# A nanobody against an ArsR/SmtB family transcription factor

The target is an ArsR/SmtB family transcription factor from the Rhizobium/Agrobacterium group. The site is mostly helical, with small and aliphatic side chains lying among charged ones, and it takes in an adjoining loop.

Target sequence: MRDFTFHPKNASALLNLLAHPARLRVLELVSETEWDVNSLATAVGLKQSALSQHLKKLRDAELVETRRDRQTVLYFCRQEAVGKILKTLRALAHLQGEKRFRRD

Starting nanobody, 120 residues: EVQLVESGGGLVQPGGSLTLSCAASGSTSSIISMAWYRQAPGKKRELVAGLISDGDTNYMDSVKGRFTISRDNAKNSVYLQMNSLRAEDTAVYYCAANAEESGLRFRQYWGQGTLVTVSS

Co-folded model of the target and the binder:
């Protein structure tokens, strides 16, 4: 177990990993429930091959995990840090959006 | 909010054809993809066909060559043409729309479902 201290290089690497609209959509979805690759690709608007490349990056960084259900591989995320980042981004976007969109 | 209305389900004989329709209304400019799912009794809901950006499609293996998903962009409607129907295609078919809304919100909307029964 490593002692995690805020470090600009490590934080930058995490942010770079999240710096793609598709990966943000994926992380929001797989943090709420498990998804197979075909359904997830359709949900985020990508071909399965393009989604698989994004999932590889997230799995290699240990942000996303898998389990097998019969012949199906299911993707999920249990990382609390991801949830906090997404919540913060939504809060910031809501403050900006109130000046433009009036959506609840 | 997006509302989805499915139609076109019914009883058909093996080898027959049906066309399912799904009309989207409401905040449709936020929709990034639409899809058909199905759920047979005692089975998990599964993706049948998805229509994503630039007209690209995703199909489950068992329906490739038999089912075709298509879209009328002017009407925000998606269709599922089902040919060469088999008994295992019997299920409730659901239309789904995936939307990117303000505030980094991603939402999935569902219709009420339409029953397709393939039986002699």
């Amino acid at each position: 177990m490593r002692d995690f201290t805020f470090h600009p290089k490590n934080a930058s690497a995490l942010l770079n990993l999240l710096a793609h609209p598709a990966r943000l959509r994926v992380l929001e979805l797989v943090s709420e429930t498990e998804w197979d690759v075909n359904s997830l690709a359709t949900a985020v608007g990508l071909k399965q091959s393009a989604l698989s490349q994004h999932l590889k990056k997230l799995r290699d960084a240990e942000l996303v995990e898998t389990r097998r259900d019969r012949q199906t591989v299911l993707y999920f995320c249990r990382q609390e840090a991801v949830g906090k980042i997404l919540k913060t981004l939504r809060a910031l976007a809501h403050l900006q959006g109130e000046k433009r969109f009036r959506r609840d | 909010e997006v509302q989805l209305v499915e139609s076109g389900g019914g009883l058909v004989q093996p080898g027959g054809s049906l066309t399912l329709s799904c009309a989207a209304s409401g905040s449709t400019s936020s929709i990034i993809s639409m899809a058909w799912y199905r759920q047979a009794p005692g089975k998990k809901r599964e993706l049948v066909a998805g229509l994503i950006s630039d007209g690209d499609t995703n199909y489950m293996d068992s329906v490739k060559g038999r089912f075709t998903i298509s879209r009328d962009n002017a009407k925000n409607s998606v269709y599922l043409q089902m040919n060469s129907l088999r008994a295992e295609d019997t299920a409730v078919y659901y239309c789904a729309a995936n939307a990117e809304e303000s505030g980094l919100r991603f939402r999935q909307y569902w219709g009420q479902g339409t029953l397709v029964t393939v039986s002699s």

Numbering runs sequentially along each chain and follows no antibody scheme. All structures and effects on binding described here are computed, and none has been measured. Each design makes one change to the current lead, which at first is the starting nanobody.

## CDR1 and CDR2 at the target's Thr42 and Val44

Changing serine 33 to tryptophan in CDR1 is predicted to weaken binding. The serine hydrogen-bonds to the backbone of target Thr42, whereas the tryptophan design cannot be placed reliably on the target. An indole probably needs too much room where a small hydroxyl reaches the main chain.

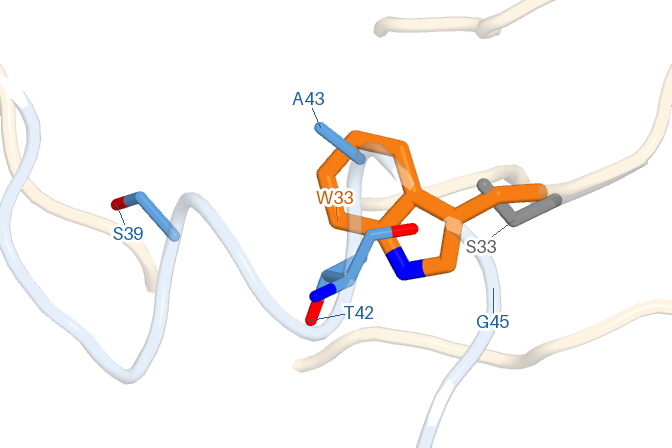
Serine 33 to tryptophan, laid onto the lead's pose, with the old side chain gray, the new one orange and target Ser39, Thr42, Ala43 and Gly45 blue. Here and below, any dashes link polar atoms that lie close in one sampled model; only those that persist from model to model count as bonds in the text.

With glycine 50 to serine in CDR2, predicted binding is reduced. The glycine only grazes target Thr42, and the serine design yields no trustworthy complex. Having no side chain here may be what lets the threonine approach.

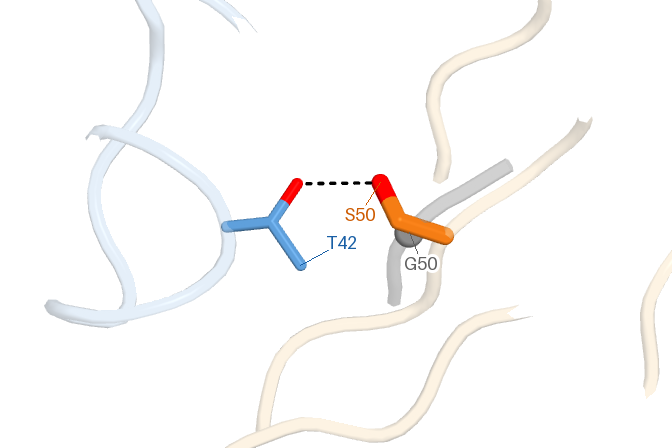
Glycine 50 to serine, beside target Thr42.

Changing isoleucine 32 to threonine in CDR1 lowers predicted binding. Isoleucine rests against target Val44, a hydrophobic pairing, while the threonine design's placement is uncertain. Threonine keeps the branched shape, but is smaller and more polar, which probably suits valine less well.

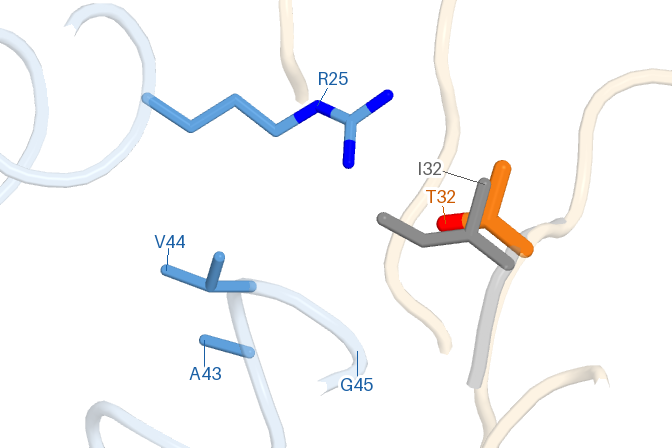
Isoleucine 32 to threonine, near target Arg25, Ala43, Val44 and Gly45.

## CDR3 near the target's Arg90, and the surroundings of its Thr42

In CDR3, arginine 105 to leucine is predicted to weaken binding. The arginine makes only glancing contact with target Glu28 and Arg90, and no dependable arrangement emerges with leucine. Contacts this light do not explain the loss.

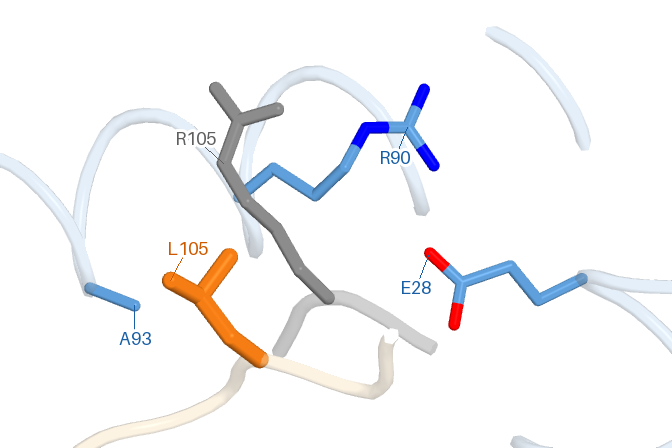
Arginine 105 to leucine, with target Glu28, Arg90 and Ala93.

Predicted binding falls on changing glycine 50 to glutamate. The glycine lies at the edge of contact with target Thr42, and the new design has no well-defined fit. As with serine, crowding is a plausible cause, perhaps compounded by burying a charge.

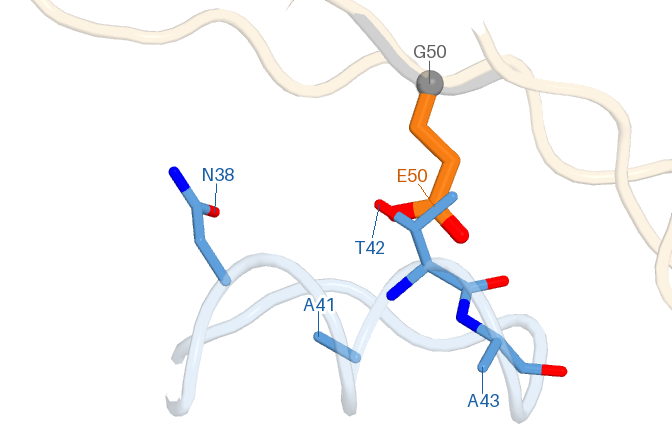
Glycine 50 to glutamate, laid onto the lead's pose, with target Asn38, Ala41, Thr42 and Ala43.

Changing glycine 103 to arginine in CDR3 reduces predicted binding. The glycine brushes target Arg90 and Ala93, but the arginine design's contacts cannot be assigned. A positive charge close to that target arginine may be unfavorable.

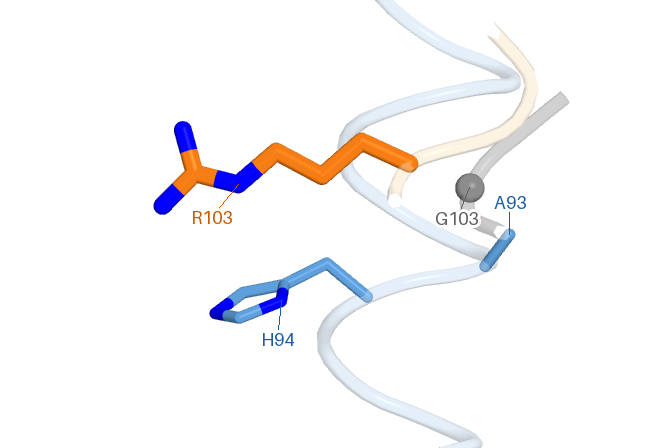
Glycine 103 to arginine, near target Ala93 and His94.

Asparagine 58 to histidine, in CDR2, is expected to weaken binding. The asparagine hydrogen-bonds to target Thr42, and with histidine the complex is no longer modelled with confidence. The ring can form hydrogen bonds too, but probably not with the amide's geometry.

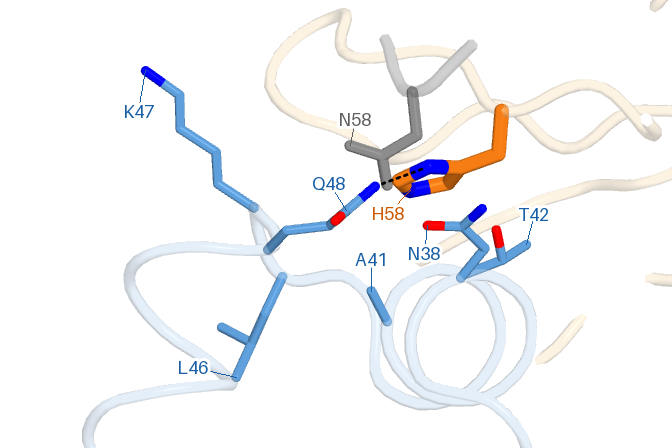
Asparagine 58 to histidine, among target Asn38, Thr42, Leu46, Lys47 and Gln48.

With alanine 35 to asparagine in CDR1, predicted binding is reduced. Alanine just reaches target Thr42, and the asparagine design finds no convincing placement. The space may admit a methyl group but not a larger amide needing polar partners.

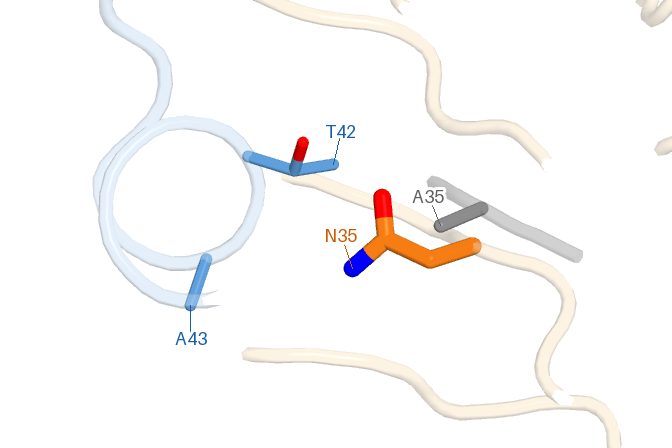
Alanine 35 to asparagine, beside target Thr42 and Ala43.

## CDR1 against the target's Val44

Changing isoleucine 32 to asparagine is predicted to weaken binding. The lead's packing against target Val44 gives way to an uncertain complex. An amide is presumably a poor substitute for hydrocarbon against this nonpolar side chain.

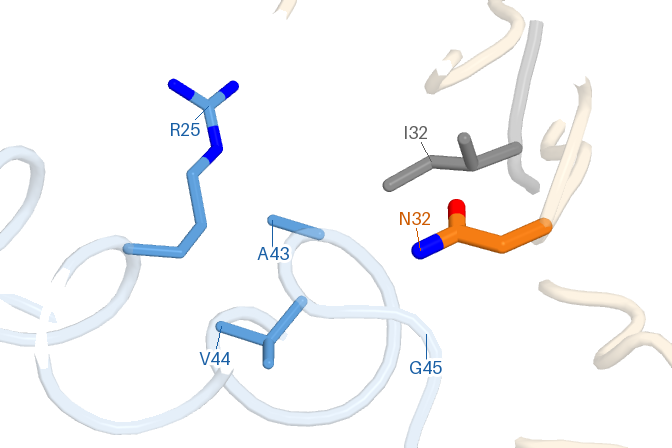
Isoleucine 32 to asparagine, near target Arg25, Ala43, Val44 and Gly45.

Isoleucine 32 to valine also reduces predicted binding. Valine is just one carbon shorter than the isoleucine that meets target Val44, yet this design cannot be positioned reliably. That suggests reach matters here as well as hydrophobicity.

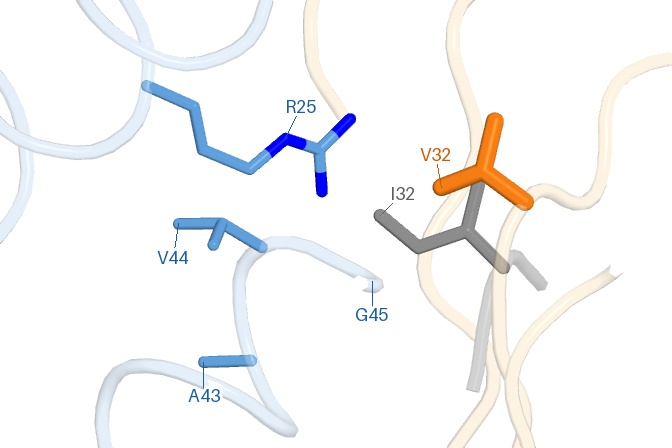
Isoleucine 32 to valine, near target Arg25, Ala43, Val44 and Gly45.

## CDR3 on the helices and CDR2 beside the loop

After changing leucine 104 to valine in CDR3, predicted binding is essentially unchanged, and the current lead stays. Leucine lies against target Leu89, while valine only skims target Glu28 and Arg90. The contact between the two leucines therefore seems dispensable.

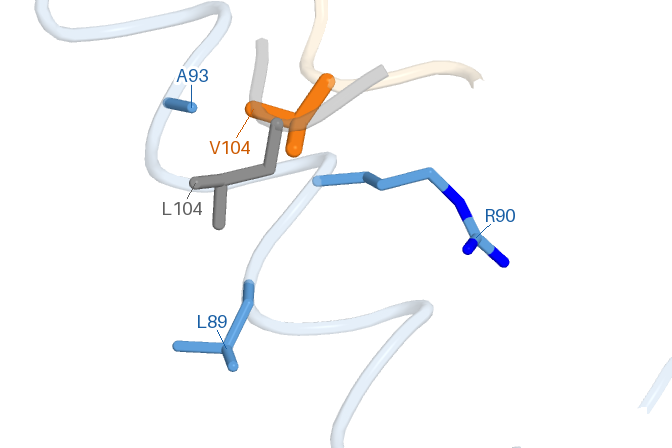
Leucine 104 to valine, with target Leu89, Arg90 and Ala93.

Phenylalanine 106 to glycine, also in CDR3, is predicted to weaken binding. The ring covers target Leu29 and Ala43, and without it no credible complex is obtained. Glycine probably leaves that nonpolar patch unfilled and may also loosen the loop.

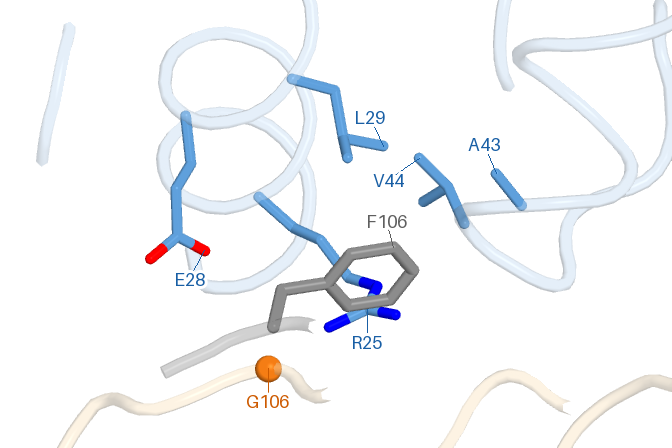
Phenylalanine 106 to glycine, with target Arg25, Glu28, Leu29, Ala43 and Val44.

Predicted binding drops with asparagine 58 to serine. The amide hydrogen-bonds to target Thr42, whereas the serine design's position is unresolved. Serine may be too short, and together with the histidine result this suggests that polarity alone is insufficient.

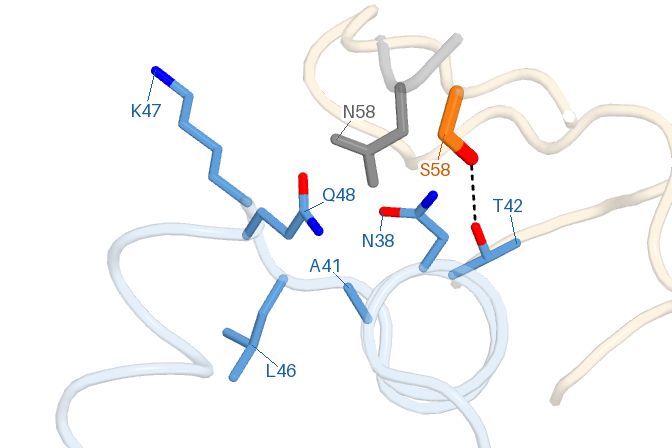
Asparagine 58 to serine, among target Asn38, Thr42, Leu46, Lys47 and Gln48.

Changing leucine 104 to phenylalanine leaves predicted binding about the same. The ring keeps the contact with target Leu89 and extends to Ala93. The additional packing brings no evident benefit, and the change is not kept.

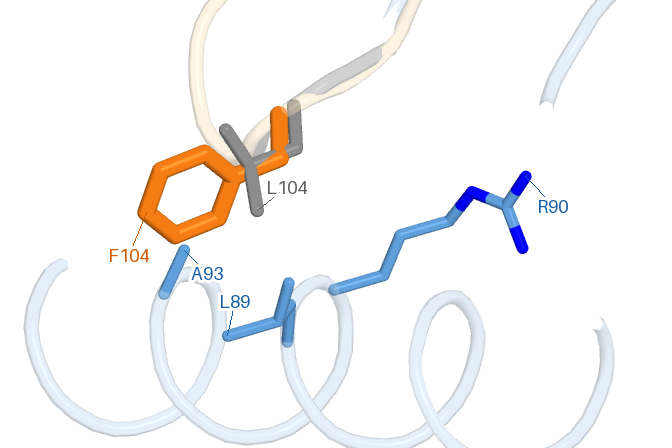
Leucine 104 to phenylalanine, with target Leu89, Arg90 and Ala93.

Phenylalanine 106 to leucine is predicted to strengthen binding, and this design becomes the current lead. Leucine keeps the contact with target Leu29, gives up Ala43 and packs against Arg25 and Glu28, with its backbone hydrogen-bonding to that glutamate. In CDR2, the backbone of binder Thr57 gains a hydrogen bond to target Lys47, and binder Asn58 gains one to the backbone of target Gln48. A smaller hydrophobic side chain may let the whole nanobody settle better while still filling space that glycine would leave empty.

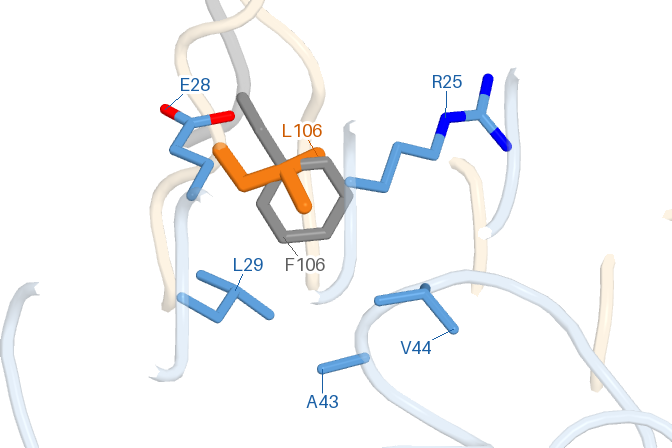
Phenylalanine 106 to leucine, with target Arg25, Glu28, Leu29, Ala43 and Val44.

On this lead, aspartate 56 to glutamate in CDR2 reduces predicted binding. Both side chains are negative and both lie against target Lys47, so the contacts offer no clear explanation. Aspartate is retained.

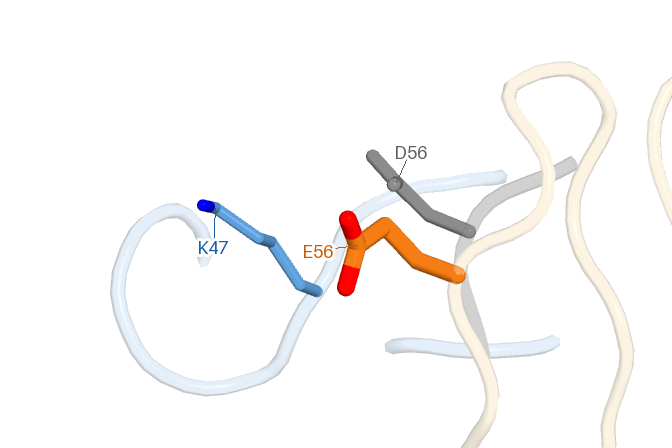
Aspartate 56 to glutamate, beside target Lys47.

## CDR1 and CDR3 across the helical face

With leucine 104 to tyrosine, predicted binding is effectively unchanged, so leucine stays. In the current lead it only lightly touches target Glu28 and Arg90, and tyrosine just grazes that glutamate. Such loose engagement may explain why this position tolerates different shapes.

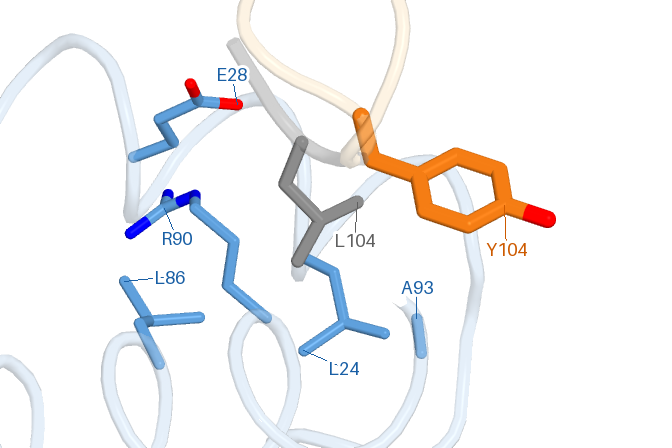
Leucine 104 to tyrosine, with target Leu24, Glu28, Leu86, Arg90 and Ala93.

Changing isoleucine 32 to tryptophan is predicted to weaken binding greatly. Contact with target Val44 is replaced by packing against target Arg25 and a hydrogen bond to the backbone of target Ala43. Binder Ile52 gains contact with target Thr42, but binder Ser33 loses its packing there, and binder Asn58 loses its bond to the backbone of target Gln48. The indole seems to shift the surrounding interface, at a cost its new contacts do not repay.

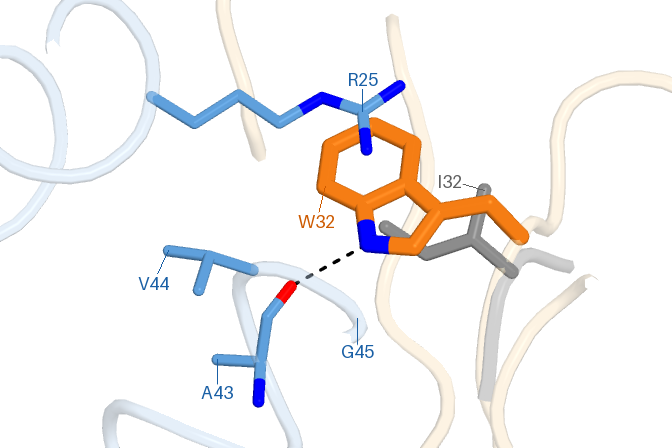
Isoleucine 32 to tryptophan, near target Arg25, Ala43, Val44 and Gly45.

Changing glycine 103 to phenylalanine is predicted to strengthen binding greatly, making this design the current lead. Where glycine has no persistent contact in the preceding lead, the ring lies across target Leu89, Arg90 and Ala93. Binder Leu104 gains packing against target Leu24, and binder Ile52 against target Thr42 and Lys47, although the backbone bond from binder Leu106 to target Glu28 is lost. A neutral ring probably suits this surface because it can cover the leucine, the alanine and the arginine's hydrocarbon stem without adding the positive charge that arginine brings to position 103.

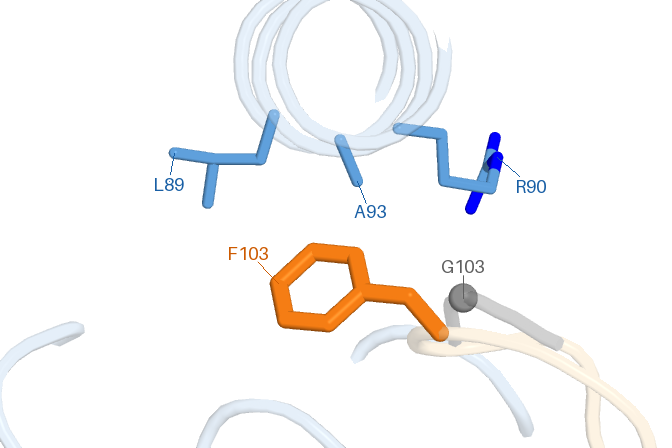
Glycine 103 to phenylalanine, with target Leu89, Arg90 and Ala93.

## The whole interface

The best design of the series carries phenylalanine 106 to leucine and glycine 103 to phenylalanine. Its predicted binding is much improved over the start, and its interface is modelled with confidence.

Final sequence: EVQLVESGGGLVQPGGSLTLSCAASGSTSSIISMAWYRQAPGKKRELVAGLISDGDTNYMDSVKGRFTISRDNAKNSVYLQMNSLRAEDTAVYYCAANAEESFLRLRQYWGQGTLVTVSS

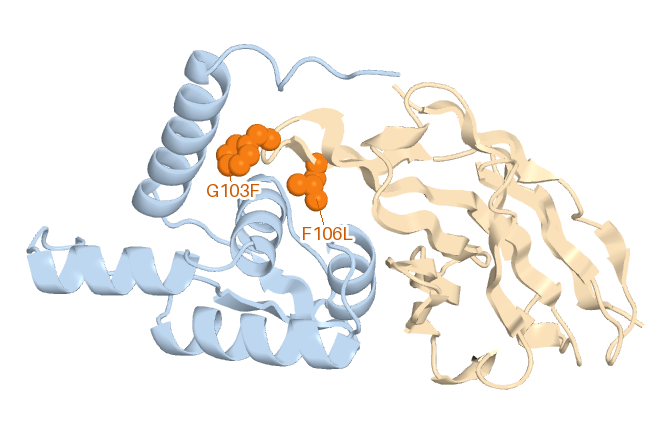
The final complex, with the target pale blue, the binder pale orange and the side chains that differ from the start as orange spheres.

Around target Thr42 and Val44, the predictions favor a close fit. On the binder, that means isoleucine at 32 to reach the valine, serine at 33 and asparagine at 58 to hydrogen-bond with the threonine, and the minimal side chains of Ala35 and Gly50 alongside. Against target Lys47, aspartate is preferred to glutamate at binder position 56. The model also has salt bridges from binder Lys44 to target Asp69 and from binder Glu100 to target Arg25, though no design tests them.

In CDR3, the predictions favor hydrophobic side chains sized to their patches: phenylalanine at 103 over target Leu89, Arg90 and Ala93, and leucine at 106 against target Arg25 and Leu29. Binder position 104 tolerates several aliphatic and aromatic residues, while 105 does better with arginine than leucine. By these predictions, the things to avoid in the binder are added bulk at 33, 35 and 50, shorter, polar or much larger residues at 32, loss of the amide at 58, arginine at 103 and removal of the side chain at 106.